Reading a Minibinder Interface One Swap at a Time

The target was a bacterial ribosome-associated protein, represented by this sequence: MDFELRSEYIPLCDLLKYCGITETGGMAKQLVAEGMVLVDGEVELRKRAKIRSGQVVSGDGFSIRVE

The starting design was a helical minibinder of 92 residues: SAAERRLRDRFKDAFEVFLDEADALPPEARARLKRSRGRRQITSLMRRVITEGGYSLREIREGYREASSYDDPDERRLARSFYDRLLRIAEQ

Backbone model:
Amino acid sequence: MDFELRSEYIPLCDLLKYCGITETGGMAKQLVAEGMVLVDGEVELRKRAKIRSGQVVSGDGFSIRVE
Amino acid sequence: SAAERRLRDRFKDAFEVFLDEADALPPEARARLKRSRGRRQITSLMRRVITEGGYSLREIREGYREASSYDDPDERRLARSFYDRLLRIAEQ
């Protein structure tokens, strides 16, 4: 799926919630903490990691291209 | 076990420090590190630690030694620091 970024960046957990990967921010934070989320193919554990245009956020059953 | 989970959480903390330090690099250095074998080895190790719960002290020690020979000073510094943190945790 594609996400249109309207700012310089979006925190990783907010992106996951906005895109409907998780129902709540708490679930997004847990998904990240468990190592289930990749940023540009590499595991990311920081729930507030800054995601910018051009990056791909992925996991089991989802892929988000940030534009 | 609880002890294994606490050690794994401390490894995760060390990895977050590494990620923060990498993001703090100037743009050109950040891009070089993002493409580096040293970063890829660290993220691959941490993915295995997180998903499988296991690690090898030999692998961590070898990582430290390899990192000490990296030509890129940012890659060398950050990777050595990361592996040093893991060794200190594992030896407690």
């Amino acid at each position: 799926m594609d996400f249109e970024l309207r700012s310089e960046y979006i925190p990783l957990c907010d992106l996951l919630k906005y895109c409907g990967i998780t129902e709540t921010g708490g679930m997004a934070k847990q998904l990240v903490a468990e190592g289930m989320v990749l940023v540009d193919g590499e595991v990311e554990l920081r729930k507030r990691a800054k995601i910018r245009s051009g990056q791909v956020v992925s996991g089991d059953g989802f892929s988000i291209r940030v534009e | 076990s609880a002890a294994e989970r606490r050690l794994r959480d401390r490894f995760k903390d060390a990895f977050e420090v590494f990620l923060d330090e990498a993001d703090a690099l100037p743009p050109e250095a950040r891009a070089r590190l993002k493409r580096s074998r040293g970063r890829r080895q660290i993220t691959s190790l941490m993915r295995r630690v997180i998903t499988e719960g296991g690690y090898s002290l030999r692998e961590i020690r070898e990582g430290y030694r390899e990192a000490s020979s990296y030509d890129d000073p940012d890659e060398r510094r950050l990777a050595r620091s990361f592996y040093d943190r893991l060794l200190r945790i594992a030896e407690q």

The site lay mostly on target loops, centred on the stretch from E42 to R46. From the binder's first helix, K12, F15 and E16 gathered around target L45, while E16, L19, D20 and D23 surrounded target R46. On the second helix, K34 paired with target D40. From the third, R39 and T43 met target E42, R47 lay against target L38, and I50 touched target L45. All structures and effects on binding described here came from computation, not from experiment.

Each candidate carried one swap in the binder and was compared with the working design, meaning the best sequence up to that point.

The first candidate changed D to N at position 23, where the aspartate formed a salt bridge with target R46. It scored below the starting design. The complex could not be modelled with confidence, so the new contacts were unknown. Asparagine has nearly the shape of aspartate but no charge, which suggested that the charge mattered here.

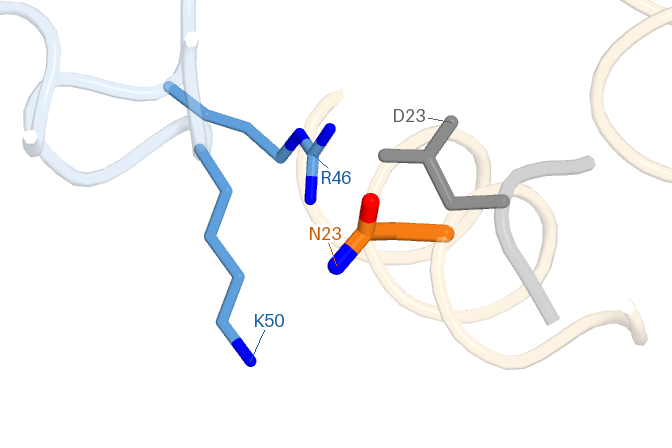
D to N at position 23 near target R46 and K50, with the old side chain gray, the new one orange and target residues blue. Here and below, any dashes link polar atoms that lie close in one sampled model; the text follows the consensus of the predictions, so the two can differ.

Next came R to E at position 39, replacing an arginine that was salt-bridged to target E42. Predicted affinity fell, and no reliable placement of the binder emerged. Reversing the charge probably turned an attraction into a repulsion between carboxylates.

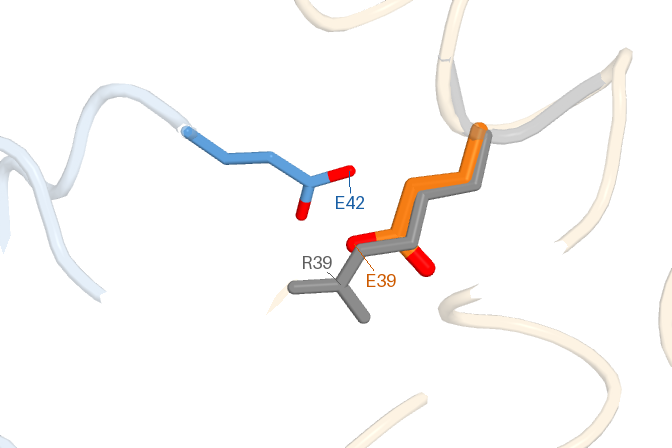
R to E at position 39, overlaid on the earlier pose beside target E42.

The swap of L to K at position 19 altered a residue that rested against target R46 and also hydrogen-bonded to it through the backbone. This candidate ranked lower. Its geometry was uncertain, but a positive lysine would plausibly be a poor neighbour for arginine.

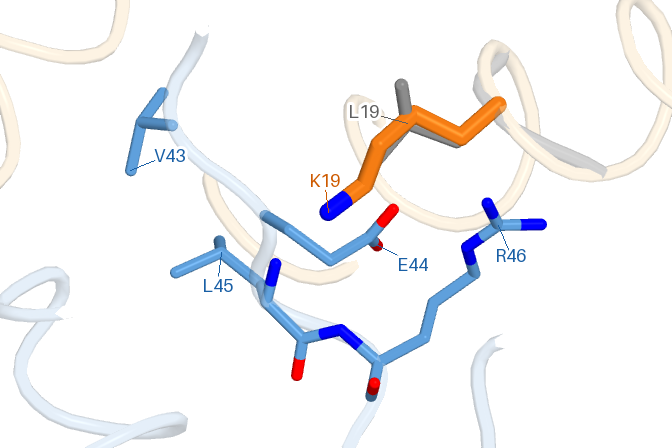
L to K at position 19, overlaid on the earlier pose with target V43, E44, L45 and R46.

At position 16, where glutamate lay against target L45 and R46, the swap was E to Q. It was predicted to be deleterious and gave no dependable contacts to inspect. Although the glutamate made no salt bridge, its negative charge may have been useful so close to target R46.

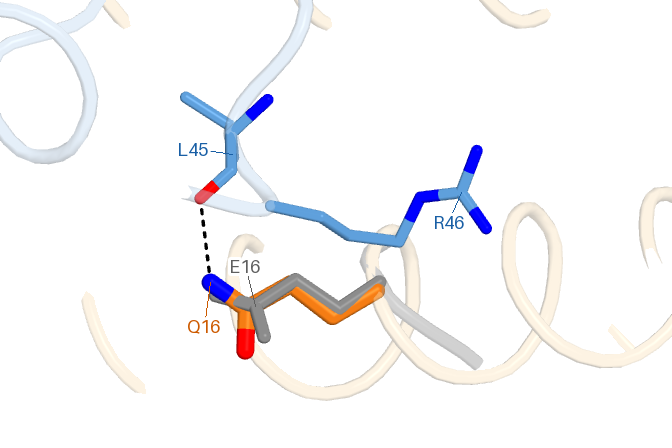
E to Q at position 16, with target L45 and R46.

Another candidate took L to R at position 19, again replacing the leucine beside target R46. It came out behind in the prediction, with the binder's position unresolved. As with lysine, the likely cost was exchanging a compact nonpolar surface for a long, like-charged chain.

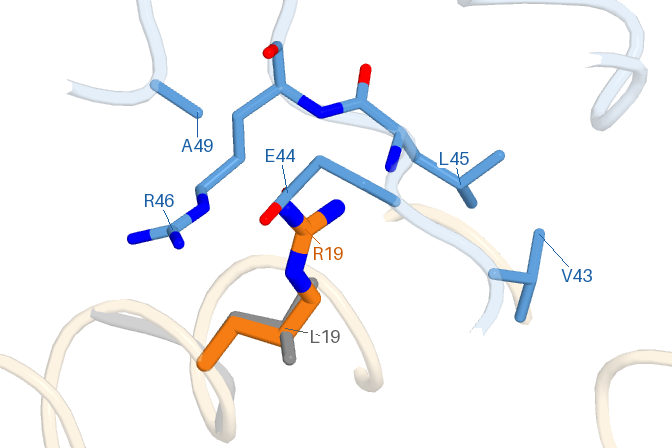
L to R at position 19, overlaid on the earlier pose with target V43 through R46 and A49.

Changing E to W at position 16 put a large ring where glutamate had touched target L45 and R46. The candidate scored below the starting design, which remained the working design. No trustworthy structure was obtained. Bulk may have contributed, but tryptophan and glutamine both removed the negative charge, making that the simpler shared explanation.

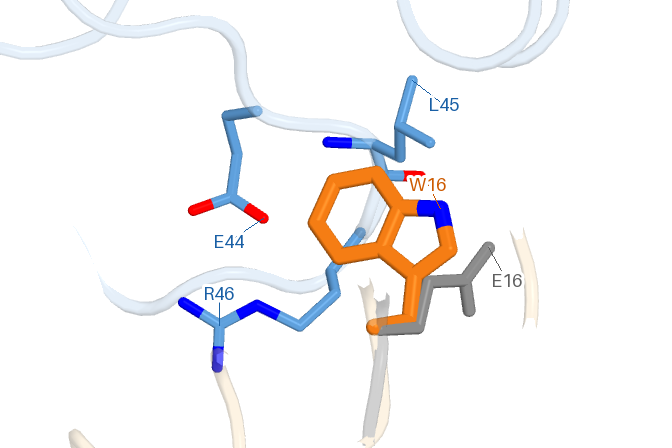
E to W at position 16, overlaid on the earlier pose with target E44, L45 and R46.

The swap of R to P at position 37 involved a third-helix residue with no lasting contact with the target. It ranked higher and entered the working design. The proline made no steady contact either, but binder R47 now reached target V43. Proline restricts the backbone and is often tolerated at the start of a helix, so it may have helped position this one.

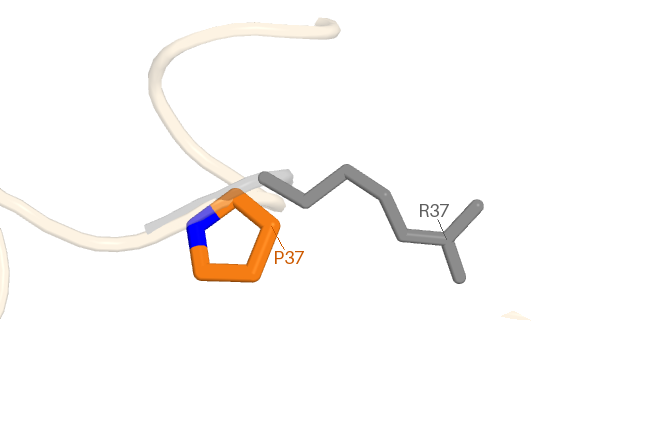
R to P at position 37, with no target residue near enough to draw.

With P37 in place, the next candidate changed R to W at position 47, where arginine lay across target L38 and V43. Predicted affinity fell sharply, and the model gave no clear binding arrangement. Nonpolar partners might seem to invite tryptophan, but its rigid ring perhaps could not fit where a slender, flexible chain had.

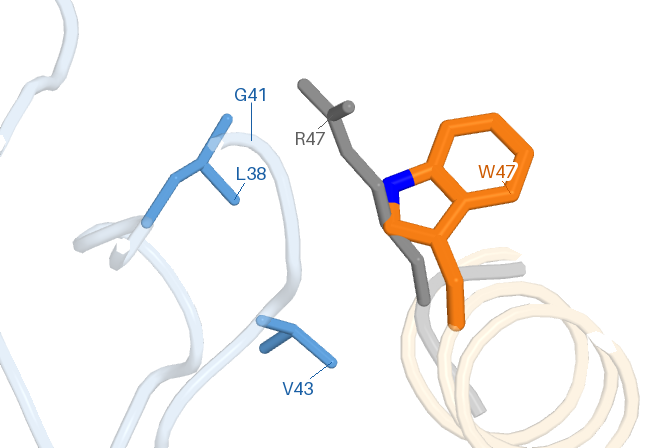
R to W at position 47, with target L38, G41 and V43.

In the first helix, L to A at position 7 shortened a side chain that had no consistent partner on the target. The swap was predicted to be beneficial and was carried forward with P37. Alanine likewise stayed out of the interface, while binder R39 added close packing to its salt bridge with target E42. A subtle adjustment of the helices was possible, but the contacts did not establish a cause.

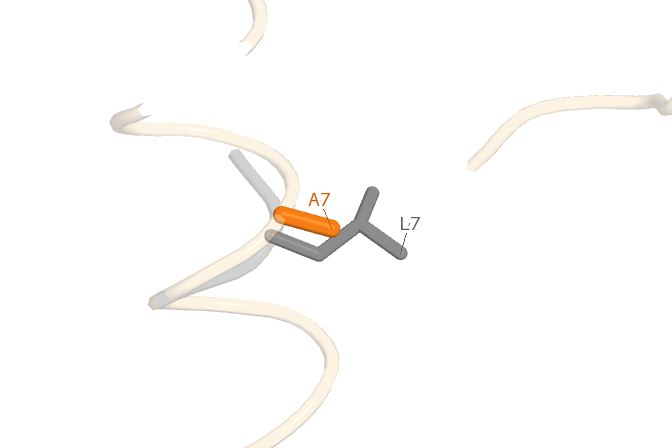
L to A at position 7, with no target residue within drawing range.

Then came I to F at position 50, whose isoleucine touched target L45. This candidate ranked far lower than the working design and could not be placed reliably. Both residues are hydrophobic, so the larger, flatter shape of phenylalanine was the probable difficulty.

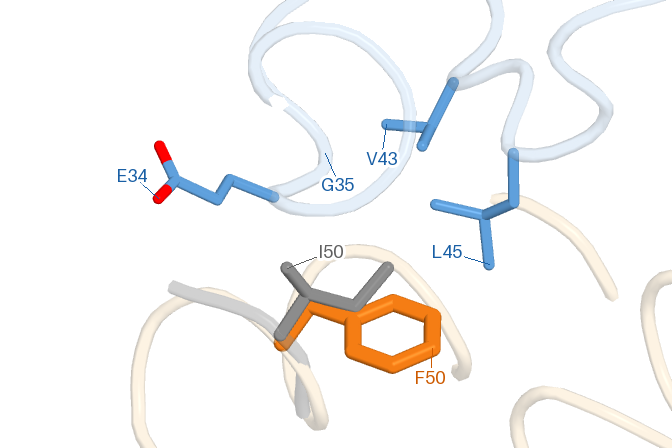
I to F at position 50, with target E34, G35, V43 and L45.

The swap of K to Q at position 12 replaced a lysine that hydrogen-bonded to the backbone of target A33 and leaned on target L45. It came out far behind in the prediction, leaving its own contacts in doubt. The shorter, neutral glutamine may have lacked the reach or charge that suited this spot.

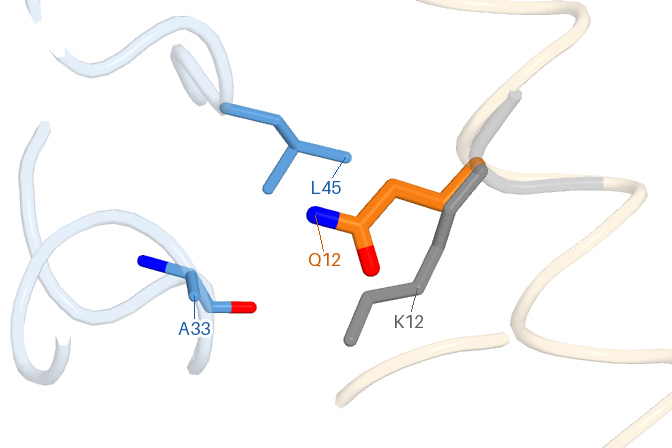
K to Q at position 12, overlaid on the earlier pose with target A33 and L45.

On the second helix, K to E at position 34 changed the lysine that lay against target D40 in a salt bridge. Predicted affinity dropped steeply. No convincing complex was available to examine, but setting one acid opposite another was a likely cause, as at position 39.

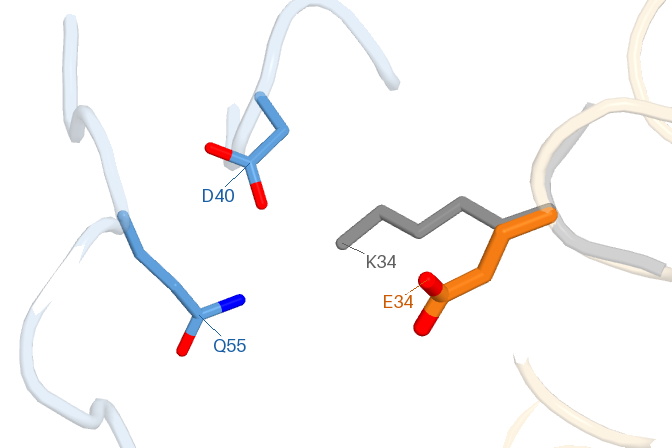
K to E at position 34, overlaid on the earlier pose with target D40 and Q55.

The following candidate carried T to K at position 43, where the binder's threonine sat against target E42. It scored far below the working design, with no well-defined orientation on the target. Lysine could in principle pair with glutamate, but binder R39 already did so, and another long, positive chain may have crowded that pair.

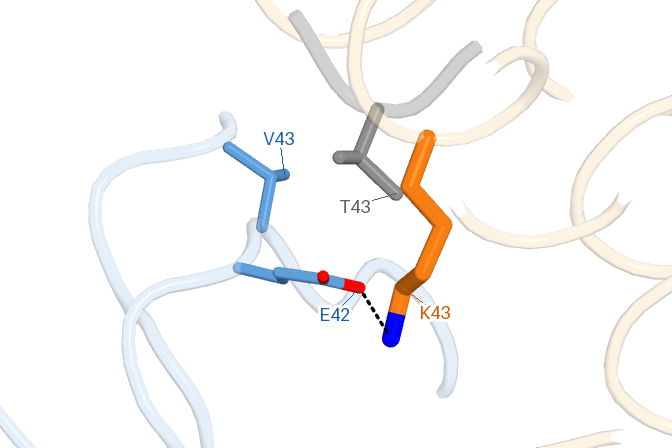
T to K at binder position 43, with target E42 and V43.

L to K at position 19 was then tested with A7 and P37 present, a background in which the leucine still packed against target R46. Here it was predicted to be strongly deleterious. The lysine's contacts again could not be assigned, and the repeated loss suggested a local mismatch that the other swaps had not relieved.

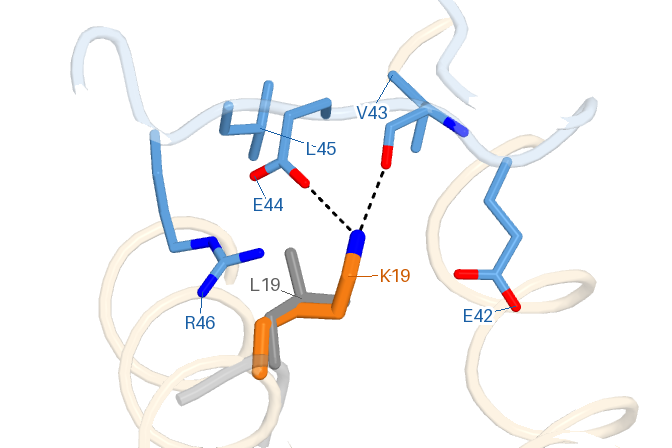
L to K at position 19, with target E42 through R46.

With R to I at position 47, a branched hydrophobic residue replaced the arginine touching target L38 and V43. The candidate ranked much lower, and its binding mode was unclear. Since tryptophan had also lost ground, the position seemed to need arginine's length, flexibility or charge more than added hydrophobicity.

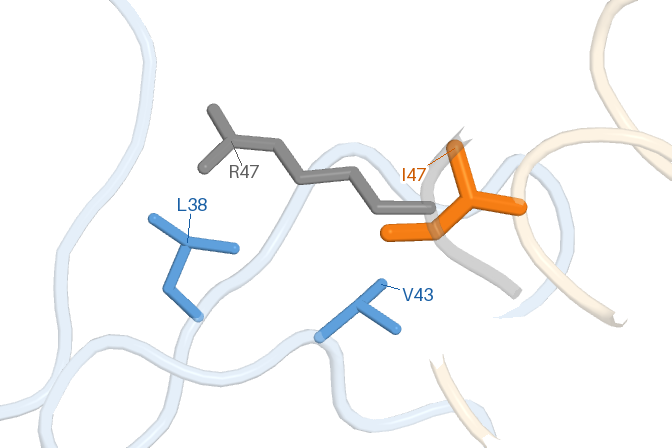
R to I at position 47, with target L38 and V43.

The swap of L to A at position 19 trimmed the side chain resting on target R46. It scored far below the working design and yielded no credible arrangement of the two chains. Alanine adds no charge, so repulsion alone could not explain this position. Loss of leucine's nonpolar fit could account for alanine, lysine and arginine alike.

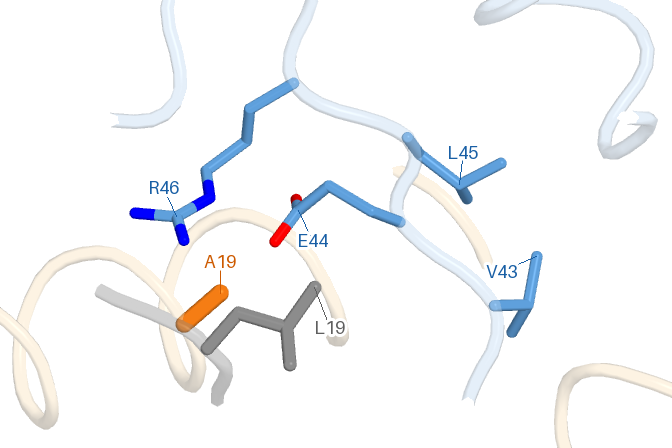
L to A at position 19, with target V43, E44, L45 and R46.

Changing F to Y at position 15 added a hydroxyl to the ring that lay on target V43 and L45. Predicted affinity rose sharply, and the swap was kept. Tyrosine preserved the packing and formed a hydrogen bond to the backbone of target V43, which probably explained the gain. Elsewhere in this model, binder I50 also touched target V43, binder R47 touched only target L38, and binder K12 lacked its earlier hydrogen bond.

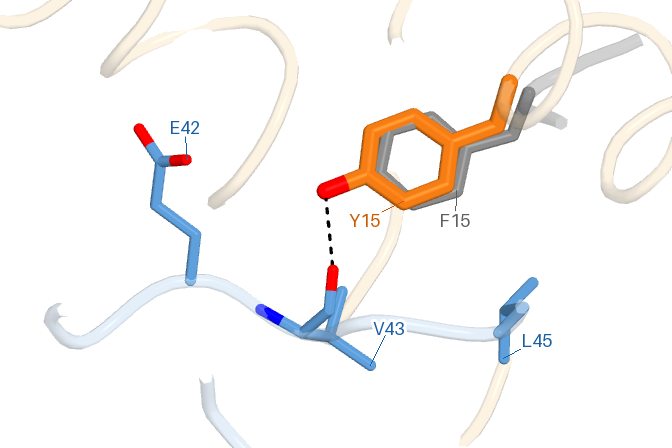
F to Y at position 15, with target E42, V43 and L45.

The best design of the series combined A7, Y15 and P37, and ranked far higher than the start: SAAERRARDRFKDAYEVFLDEADALPPEARARLKRSPGRRQITSLMRRVITEGGYSLREIREGYREASSYDDPDERRLARSFYDRLLRIAEQ

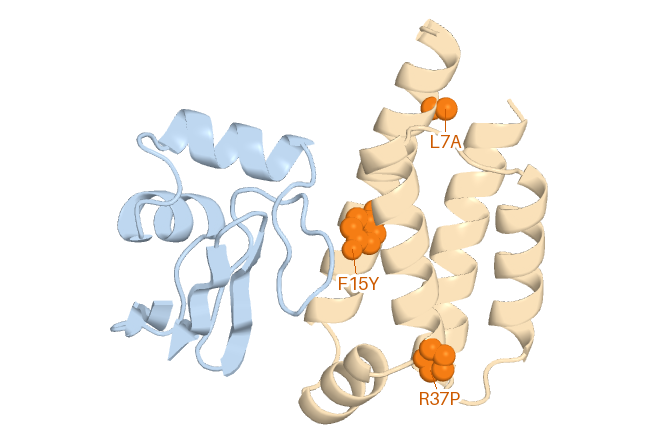
The whole final complex, with the target pale blue, the binder pale orange and side chains that differ from the start shown as orange spheres.

In this confidently modelled complex, target V43 and L45 formed a nonpolar centre covered by binder Y15 and I50, with K12 and E16 alongside. The predictions favored an aromatic ring able to hydrogen-bond to the target backbone at position 15, a branched aliphatic residue at 50 and a long lysine at 12. Around target R46, they favored leucine at binder position 19 and acids at 16 and 23. Binder D20 also formed a salt bridge there but was never varied. Target D40 and E42 were best met by positive side chains at binder positions 34 and 39, with a small threonine at 43, while arginine at 47 covered target L38. Away from the contacts, alanine at 7 and proline at 37 were preferred.

The predictions argued against neutralizing or reversing the complementary charges, putting bulky rings at binder positions 16, 47 or 50, shortening the chains at 12 or 47, introducing lysine at 43, and making position 19 small or positive. At the interface, they favored keeping the existing packing while offering the target's backbone a hydrogen-bonding partner.